# Designing a minibinder against a *Listeria* methyltransferase: residue by residue at the interface

The target is 3-demethylubiquinone-9 3-methyltransferase from *Listeria*, possibly a single domain of it. The binder is a 91-residue helical minibinder.

Target sequence: MAKLYSYLSYTNAKEALAYYEKVFGATKIVRVPVGEEQAEAFGMEKEHLEDTTIHASFTILGAELFCSDNFKGDLINGNQIWLMLDVNSEDEEAARKADMFFERVQDSGTVDVTMPYVEQFWGGKMGQFVDQYGIGWMLHSQPYSKLEN

Starting binder sequence: SKFLNAIFEVTMQILAALHALIKELLPPTDDEEDIKDEAKILQRLLRKIFRRWKRRGVKNEEELLAAAEELFPELVEDVEEFAEEQKKKHQ

Folding the sequences together gives this model.
């Protein structure tokens, strides 16, 4: 069966990764920039090489994402795709980390909270926000053992 | 330039495929040394990719894709060797 990776595109992924580390608490950051050897081969200006990101990965609440600089023309922001981070609230440490994550992001002043992270009628919690790059995020938690009923 | 963007895009696609393969071959890790080793293998693959572009003298997308097709199996072997080395470190 297929696996799905979110592959995010940014004007400057180096700056985006620094933002996600600082604001989202992103971890396990792996970034592959352009080096001087690559630049010389194709006549690129050397002053901006380290700022170009060919490929990267990062982790938020244990979920891994990929990203790079945009090589496909103009970036277009829309509302058709949202990324949902889903947490089993029966894991008390994961539930606390999810609470702290949403508070951190909300308190940063860098996102548009479109739904506060609060309890819902089905027994879980859900919140939603759009980050400063226009990426839509959902955070959801619920007890997984009850889904089997 | 359009061709430079094509070089970056094809290189990105190759690295994404190889990074996904690493994730398939190895379990998740929180170890800082494993994270550094992952970054190092990807940087090594990038260097090998660009040296091949230069050696073949690629000038257009057709030559770039032909060179990529020829190189990709060699890169897969490098990834498989890396994955075996990482498995031995954790036995």
């Amino acid at each position: 069966m297929a696996k799905l990776y979110s592959y995010l595109s940014y004007t400057n992924a180096k700056e985006a990764l620094a933002y996600y580390e600082k604001v989202f608490g992103a971890t396990k950051i792996v970034r592959v920039p352009v080096g001087e050897e690559q630049a010389e081969a194709f006549g690129m200006e050397k002053e901006h090489l380290e700022d170009t990101t060919i490929h990267a990965s990062f982790t938020i609440l244990g979920a891994e994402l990929f990203c790079s600089d945009n090589f496909k023309g103009d970036l277009i922001n829309g509302n058709q795709i949202w990324l949902m981070l889903d947490v089993n609230s029966e894991d008390e440490e994961a539930a606390r980390k999810a609470d702290m994550f949403f508070e951190r992001v909300q308190d940063s002043g860098t996102v548009d909270v479109t739904m506060p992270y609060v309890e819902q009628f089905w027994g879980g919690k859900m919140g939603q926000f759009v980050d400063q790059y226009g990426i839509g995020w959902m955070l959801h938690s619920q007890p997984y053992s009850k889904l089997e009923n | 330039s359009k061709f430079l963007n094509a070089i970056f895009e094809v290189t990105m696609q190759i690295l994404a495929a190889l990074h996904a393969l690493i994730k398939e071959l190895l379990p998740p890790t929180d170890d800082e040394e494993d994270i550094k080793d992952e970054a190092k293998i990807l940087q090594r693959l990038l260097r090998k990719i660009f040296r091949r572009w230069k050696r073949r003298g690629v000038k257009n997308e057709e030559e770039l894709l032909a060179a990529a097709e020829e190189l990709f199996p060699e890169l897969v072997e490098d990834v498989e060797e890396f994955a075996e080395e990482q498995k031995k470190k954790h036995q």

The structures and the binding verdicts below are all computed estimates of interface quality, and no experiment stands behind them.

## The site

The binder lays its first two helices against a mixed surface of the target. The greasy part is formed by the target's Tyr7, Val30, Val32, Val34, Phe42, Met44, Ile54, Phe66 and Phe71. Around it sit charged target residues: Lys3, Lys28 and Lys72 are basic, while Glu37 and Glu64 are acidic.

In the starting design, helix 1 of the binder supplies Leu4, Ile7, Phe8, Thr11, Met12 and Leu15 to the greasy surface. Its Glu9, Lys23 and Glu24 form salt bridges with target Lys72, Glu64 and Lys3. Helix 2 adds Leu42, Leu46, Phe50 and Trp53, with Arg51 paired to target Glu37. In the loop between these helices, Asp30 pairs with target Lys28. Helix 3 makes no listed contact with the target.

Each mutant below is compared with the baseline, meaning the best design so far.

## A39Q

Ala39 sits on helix 2 of the binder, where its small side chain makes only marginal contact with target Val30. The substitution puts a longer, polar glutamine there.

The mutant is predicted to be neutral, and the baseline stays as it is. Gln39 now rests against target Val30, and its side chain hydrogen-bonds to the backbone of target Arg31. A likely reason for the lack of gain is that a polar side chain gives up hydrogen bonds with water to make one with protein.

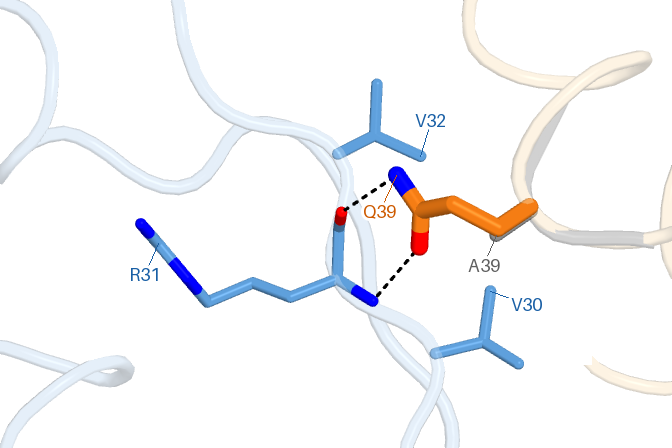
Close-up of A39Q with target residues Val30, Arg31 and Val32; the old side chain is gray, the new one orange and the target blue. Dashes in these pictures mark polar contacts in a single prediction; the text goes by what most predictions agree on, which may be fewer bonds.

## H19D

His19, on helix 1 of the binder, hydrogen-bonds to target His55 and lies against both His55 and Phe66. Aspartate is smaller and brings a negative charge.

This mutant ranks worse than the baseline, which is kept. Asp19 preserves the contacts with target His55 and Phe66, so the local picture hardly changes. Nearby, however, binder Lys23 loses its salt bridge with target Glu64 and leans on Phe66 instead. The added negative charge, in a region that already holds target Glu64, may be what costs the design.

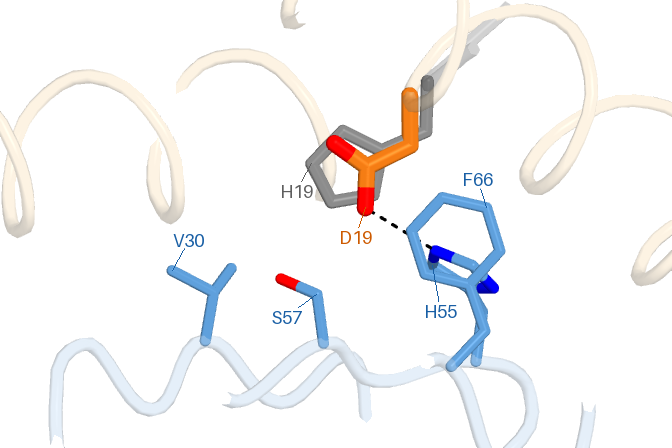
Close-up of H19D with target residues Val30, His55, Ser57 and Phe66.

## M12R

Met12 lies in the middle of helix 1 of the binder and touches target Tyr7 and Ile54. The substitution replaces a flexible, uncharged side chain with a long, positively charged one.

By the model, the mutant is more likely to bind, and M12R is carried forward into the baseline. Arg12 keeps the contacts with target Tyr7 and Ile54 and adds Ser68 and Phe71. It also comes near target Lys72, which carries the same charge. The wider contact probably outweighs that repulsion.

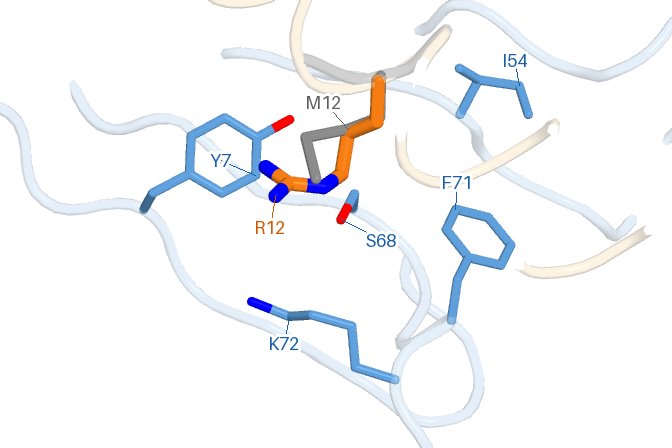
Close-up of M12R with target residues Tyr7, Ile54, Ser68, Phe71 and Lys72.

## A39Q in the Arg12 background

The glutamine substitution at position 39 returns, now in a baseline that carries Arg12. Ala39 still has only its slight contact with target Val30.

Predicted affinity again holds level, and the baseline does not change. Gln39 makes the same contacts as before: target Val30, plus a side-chain hydrogen bond to the backbone of Arg31. The earlier inference still fits, since a new hydrogen bond at the surface may do little more than replace one with water.

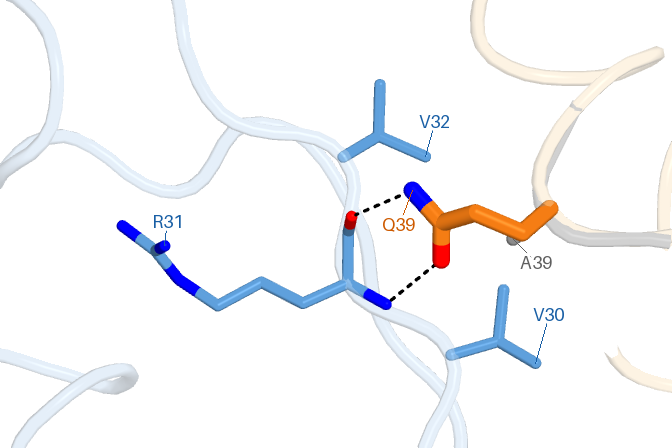
Close-up of A39Q in the Arg12 background, with target residues Val30, Arg31 and Val32.

## L71I

Leu71 is on helix 3 of the binder, away from the target, and has no lasting contact with it. Isoleucine has the same number of carbons, branched differently.

The model scarcely distinguishes this mutant from the baseline, which remains in place. Ile71 does not reach the target either. A swap between two similar hydrophobic side chains outside the interface would be expected to matter little.

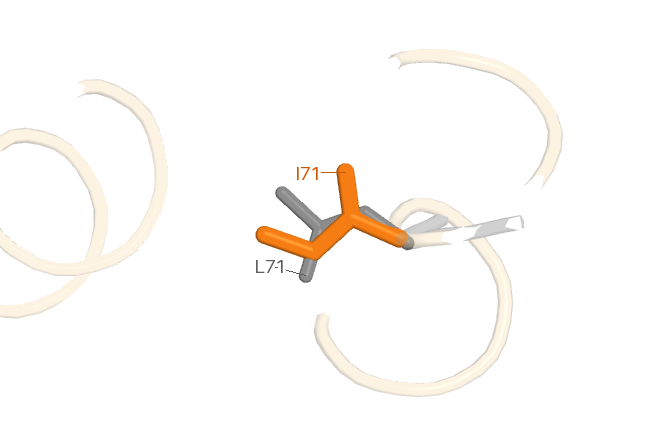
Close-up of L71I, where no target residue is close enough to be drawn.

## L46Y

Leu46, on helix 2 of the binder, rests against target Val32 and Gln38. Tyrosine is larger and aromatic, and it carries a hydroxyl group.

The mutant ranks far worse, so Leu46 stays. Tyr46 actually touches more of the target: Val32, Val34, Gln38 and Ile54. But binder Leu42 loses target Val32, and binder Val58 loses target Phe42. The likeliest reading is that the bulky ring fits only at its neighbors' expense.

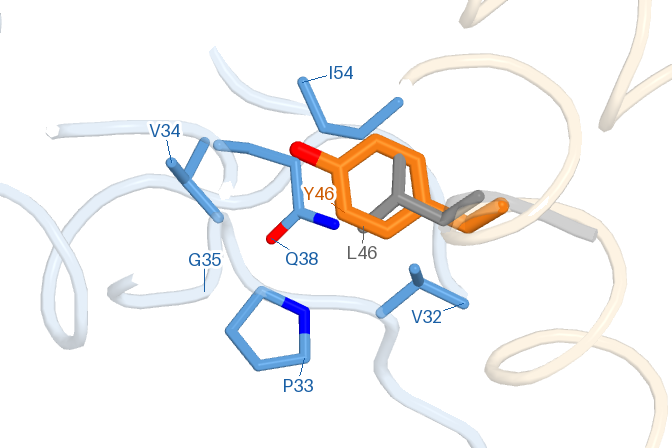
Close-up of L46Y with target residues Val32, Pro33, Val34, Gly35, Gln38 and Ile54.

## R44K, W53F and E69D

Three substitutions arrive together. Arg44 on helix 2 and Glu69 on helix 3 of the binder have no lasting contact with the target, and each is replaced by a residue of the same charge. Trp53 on helix 2 lies against target Phe42, and phenylalanine is a smaller aromatic replacement.

The combination is predicted to be beneficial, and all three substitutions join the baseline. Phe53 still rests against target Phe42, while Lys44 and Asp69 remain clear of the target. The contacts do not explain the gain, and it cannot be assigned to any one of the three.

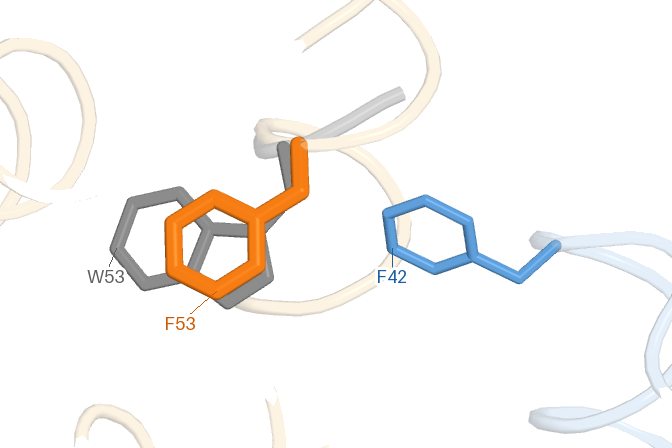
Close-up of W53F with target residue Phe42.

## K54D

Lys54, on helix 2 of the binder, lies against target Ala41. Aspartate is shorter and reverses the charge.

The change is predicted to be neutral, and the baseline keeps its lysine. Asp54 also touches target Ala41. Alanine is uncharged, which may be why the sign of the charge matters little here.

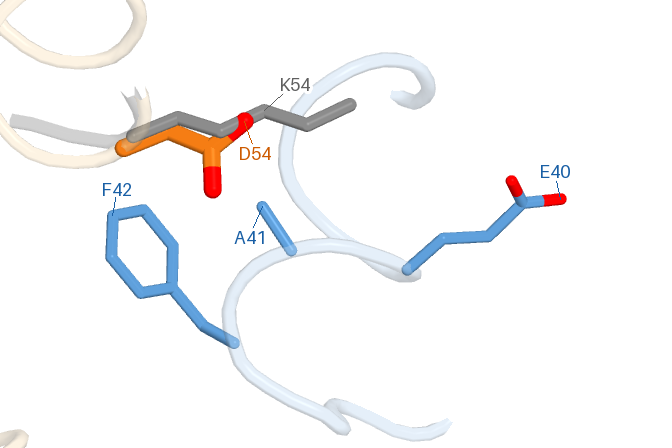
Close-up of K54D with target residues Glu40, Ala41 and Phe42.

## E9Q, A39W and R47K

Glu9 on helix 1 of the binder sits against target Lys72. Ala39 on helix 2 grazes target Val30, and Arg47 on the same helix lies along target Glu37. The mutant neutralizes the first, puts a large aromatic at the second and shortens the third while keeping its charge.

Predicted affinity falls sharply, and none of the three is kept. Gln9 still touches target Lys72. Trp39 gains target Val30 and a side-chain hydrogen bond to the backbone of Arg31, but Lys47 is left with only marginal contact with target Glu37 and Gln38. Losing the negative charge beside target Lys72 may contribute, though the trial does not separate the three changes.

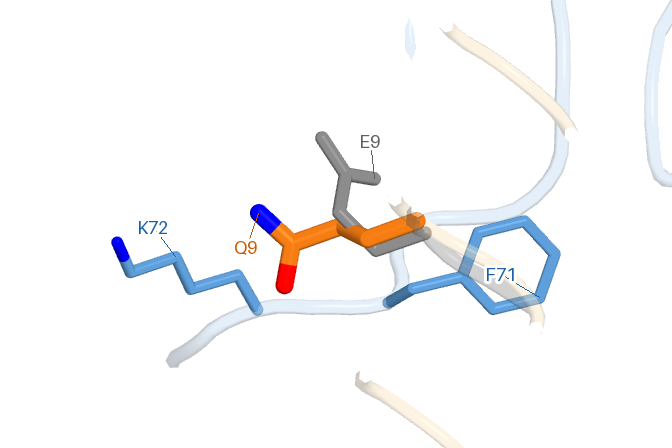
Close-up of E9Q with target residues Phe71 and Lys72.

## F8L

Phe8, on helix 1 of the binder, reaches five target residues: Val34, Met44, Thr52, Ile54 and Phe71. Leucine is hydrophobic too, but smaller and not aromatic.

The mutant and the baseline come out about even, so Phe8 remains. Leu8 holds on to target Ile54 and Phe71 and gives up the other three. What it keeps is still greasy contact, which may be enough to hold the prediction level.

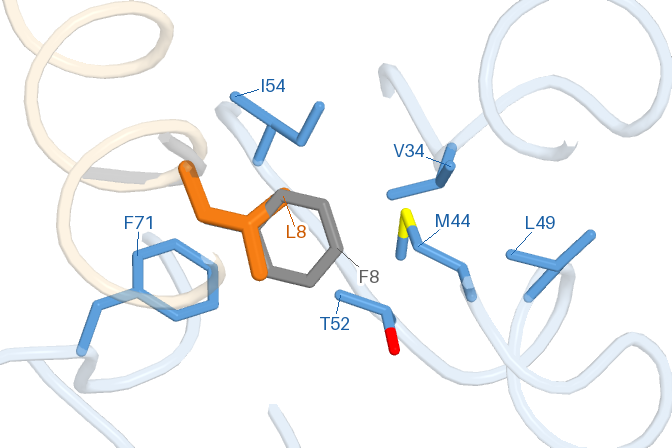
Close-up of F8L with target residues Val34, Met44, Leu49, Thr52, Ile54 and Phe71.

## I7V, E9Q and A16N

All three positions are on helix 1 of the binder. Ile7 touches target Phe42, Glu9 touches Lys72 and Ala16 touches Tyr7. The substitutions trim the first, neutralize the second and make the third larger and polar.

By the model, this mutant is much less likely to bind, and the baseline stands. Val7 keeps target Phe42, Gln9 touches Phe71 as well as Lys72, and Asn16 touches Tyr7 and His55. Elsewhere, binder Leu15 loses target Ile54 and binder Ala20 loses target Tyr5. Removing the charge opposite target Lys72 is again a plausible factor, but not an isolated one.

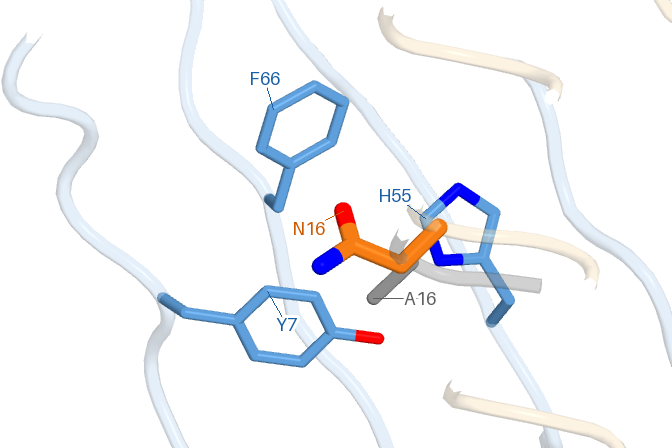
Close-up of A16N with target residues Tyr7, His55 and Phe66.

## E9K

Here position 9 changes alone. Glu9 of the binder, negatively charged and resting against target Lys72, becomes a positively charged lysine.

The substitution is predicted to be strongly deleterious, and Glu9 is retained. Lys9 touches target Phe71 and now sits near Lys72 with a matching charge. Binder Asn5 and Arg12 pick up hydrogen bonds, to the backbone of target Phe71 and to Ser68, yet Arg12 and Leu15 both lose target Ile54. Repulsion between the two lysines is the simplest explanation.

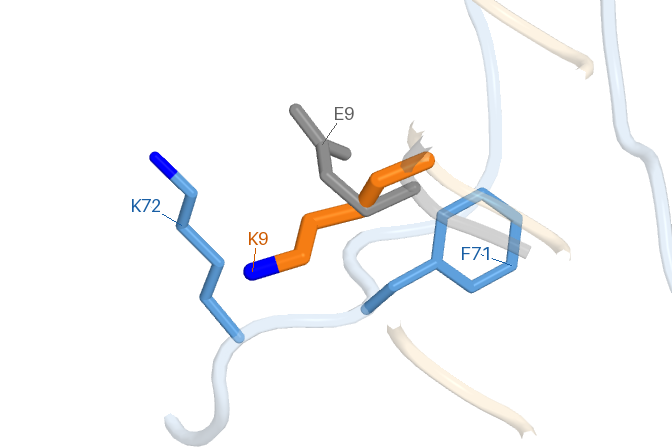
Close-up of E9K with target residues Phe71 and Lys72.

## Q43R

Gln43, on helix 2 of the binder, has only slight contact with target Arg31, Val32 and Pro33. Arginine is longer and positively charged.

The model sees no real difference, and the baseline is unchanged. The side chain of Arg43 hydrogen-bonds to the backbone of target Arg31. The benefit of that bond may be offset by bringing a second positive charge close to Arg31.

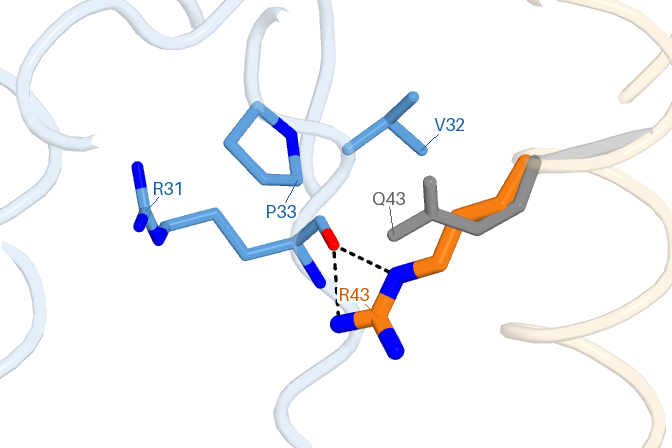
Close-up of Q43R with target residues Arg31, Val32 and Pro33.

## E9M, E24M and R51L

This mutant replaces three charged binder residues with hydrophobic ones. Glu9 lies against target Lys72, Glu24 forms a salt bridge with Lys3, and Arg51 on helix 2 forms one with Glu37.

The triple mutant ranks worse, and the charged residues stay in the baseline. Met9 touches target Phe71 and Lys72, but Met24 and Leu51 make no lasting contact at all. The loss of two salt bridges probably hurts, although the share of each substitution is unknown.

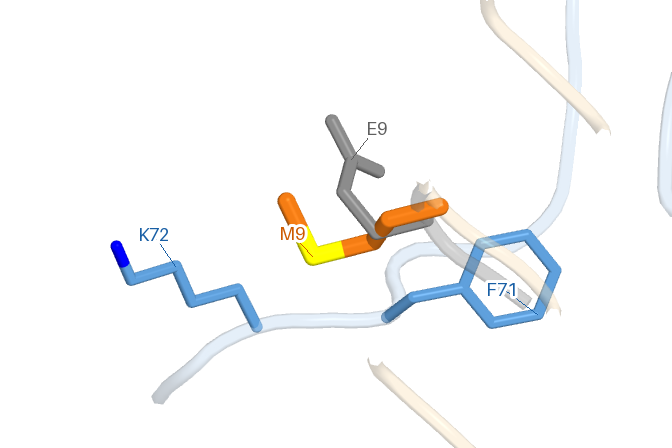
Close-up of E9M with target residues Phe71 and Lys72.

## L15T, I35L and L46W

Leu15 on helix 1 of the binder touches target Val32, Ile54 and His55. Ile35, on helix 2, touches target Lys28, and Leu46 touches Val32 and Gln38. They become a small polar residue, a close relative and a large aromatic.

Predicted affinity falls, and the baseline is kept. Thr15 retains only target His55. Leu35 adds Val30, and Trp46 adds Ile54, while the backbone of binder Thr29 loses its hydrogen bond to target Lys28. The smaller, more polar Thr15 gives up greasy contact, a likely cost that cannot be separated from the bulk of Trp46.

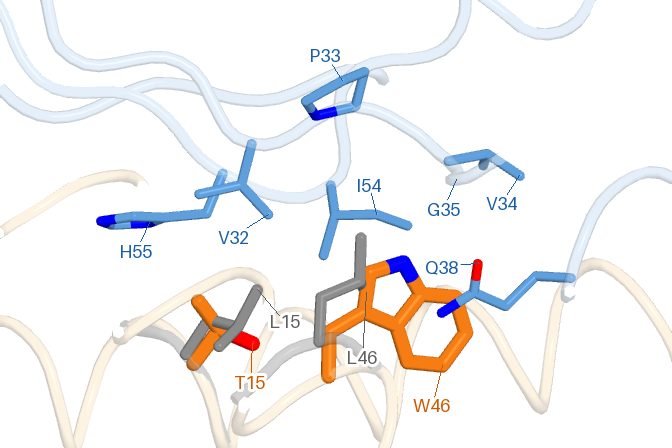
Close-up of L46W and L15T with target residues Val32, Pro33, Val34, Gly35, Gln38, Ile54 and His55.

## F8L, R12M and E24R

All three substitutions fall on helix 1 of the binder. Phe8 becomes the smaller leucine, Arg12 reverts to the original methionine, and Glu24, paired with target Lys3, becomes a positively charged arginine.

This mutant is predicted to be deleterious, so the baseline holds. Leu8 keeps only target Ile54 and Phe71, Met12 loses Ser68 and Phe71, and Arg24 has no lasting contact. The reversed charge facing target Lys3 is one plausible cause, with the reversion at position 12 another candidate. F8L alone is neutral.

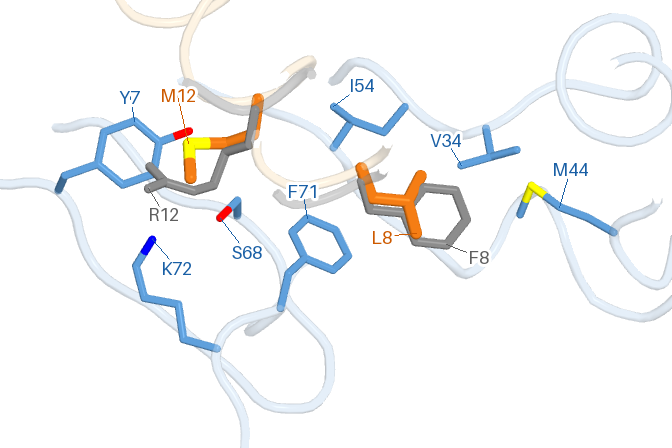
Close-up of R12M and F8L with target residues Tyr7, Val34, Met44, Ile54, Ser68, Phe71 and Lys72.

## R12M, L46S and E74D

Arg12 of the binder again reverts to methionine. Leu46, which lies against target Val32 and Gln38, becomes the small, polar serine. Glu74 on helix 3, far from the target, becomes aspartate.

The combination is predicted to be neutral, and the baseline does not move. Met12 loses target Ser68 and Phe71, while Ser46 hydrogen-bonds to Gln38. Binder Gln43 also gains a side-chain hydrogen bond to the backbone of target Arg31, though Leu42 loses Val32. These polar gains may compensate for the lost contacts, but the trial cannot show which substitution helps or hurts.

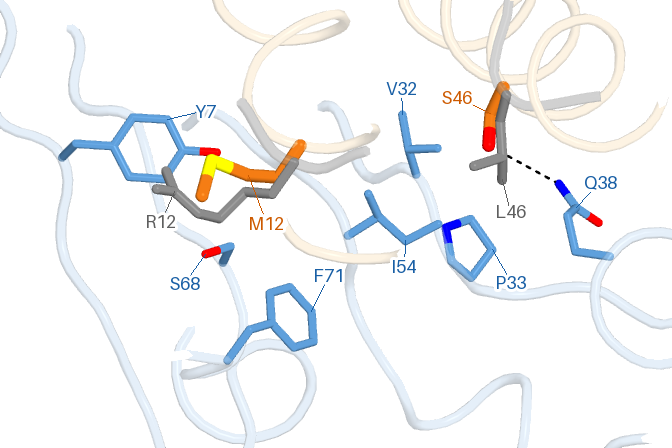
Close-up of R12M and L46S with target residues Tyr7, Val32, Pro33, Gln38, Ile54, Ser68 and Phe71.

## E9Q, A20R and L42A

Glu9 of the binder sits against target Lys72, Ala20 on helix 1 against Tyr5, and Leu42 on helix 2 against Val32. The mutant removes a charge, places a large charged residue where a small one sat, and cuts a hydrophobic side chain down to a methyl group.

It ranks far worse than the baseline, which survives intact. The model cannot settle on a reliable placement for this mutant, so there are no new contacts to interpret. Losing a charge and a greasy contact together may undermine the interface, but the blame cannot be divided.

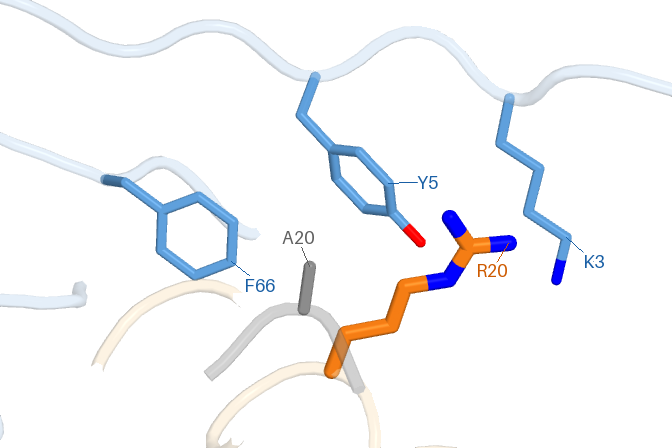
Close-up of A20R with target residues Lys3, Tyr5 and Phe66.

## F50Y

Phe50, on helix 2 of the binder, rests against target Gln38 and Phe42. Tyrosine keeps the ring and adds a hydroxyl group.

By the model, the mutant is less likely to bind, and Phe50 stays. Tyr50 keeps both contacts and adds target Ala41, with no new hydrogen bond. Placing a polar hydroxyl against a largely greasy surface, with no evident partner, is a probable cost.

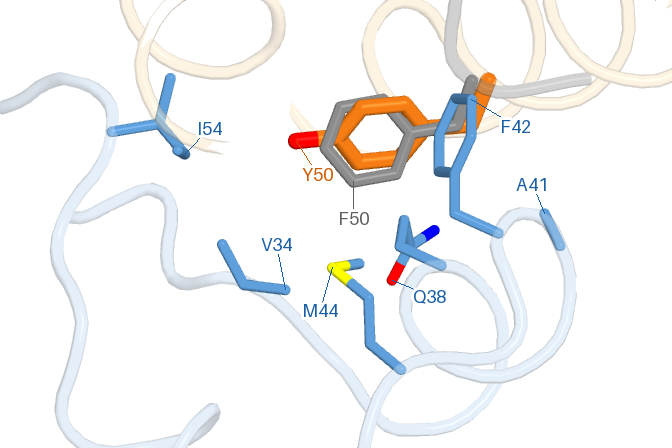
Close-up of F50Y with target residues Val34, Gln38, Ala41, Phe42, Met44 and Ile54.

## The final design

The best design overall is the baseline formed by M12R followed by R44K, W53F and E69D. It ranks far better than the starting design, and its interface is predicted with confidence.

Final binder sequence: SKFLNAIFEVTRQILAALHALIKELLPPTDDEEDIKDEAKILQKLLRKIFRRFKRRGVKNEEELLAAADELFPELVEDVEEFAEEQKKKHQ

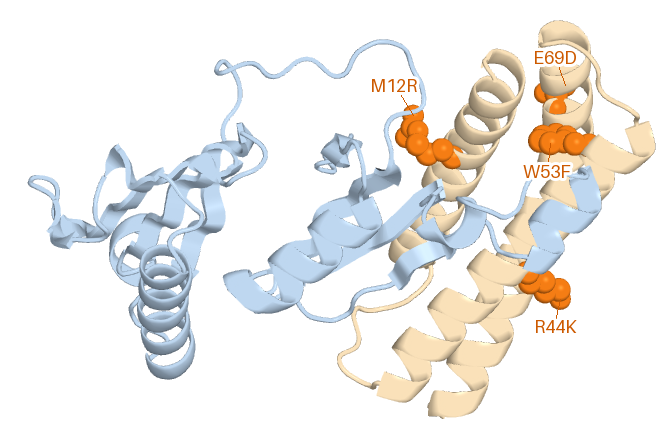
The whole final complex, with the target in pale blue, the binder in pale orange and the side chains that differ from the start as orange spheres.

## What this target wants from a binder

The predictions favor a greasy core ringed by matched charges. In the core, position 8 takes a large hydrophobic residue, and phenylalanine and leucine serve about equally. Position 50 prefers phenylalanine to tyrosine. Position 53 keeps an aromatic against target Phe42, and phenylalanine is acceptable there, though its own effect is never isolated. Position 46 suits leucine. Tyrosine is strongly disfavored, tryptophan appears only in a losing combination, and serine is tolerated in one neutral combination.

Charge is clearest at position 9, beside target Lys72. Glutamate is favored, and lysine alone is strongly deleterious. Glutamine and methionine appear only in combinations that rank worse, so their individual costs are uncertain. Acidic residue 24 opposite target Lys3 and basic residue 51 opposite Glu37 also look worth keeping, with the same caution. At position 19, histidine is preferred to aspartate.

Position 12 favors arginine over methionine when changed alone, even with target Lys72 nearby. That preference is not absolute, since one combination containing the reversion holds level.

Positions 39, 43, 54 and 71 tolerate the single substitutions tried, which makes them reasonable places to adjust other properties. Tryptophan at 39 is a caution, as it appears only in a combination that ranks far worse.

The broader lesson is that more contacts do not guarantee a better prediction. Tyr46 and Tyr50 both touch more of the target and rank worse, while the new hydrogen bonds of Gln39 and Arg43 change little. The predictions favor side chains whose size, polarity and charge suit their surroundings without disturbing their neighbors.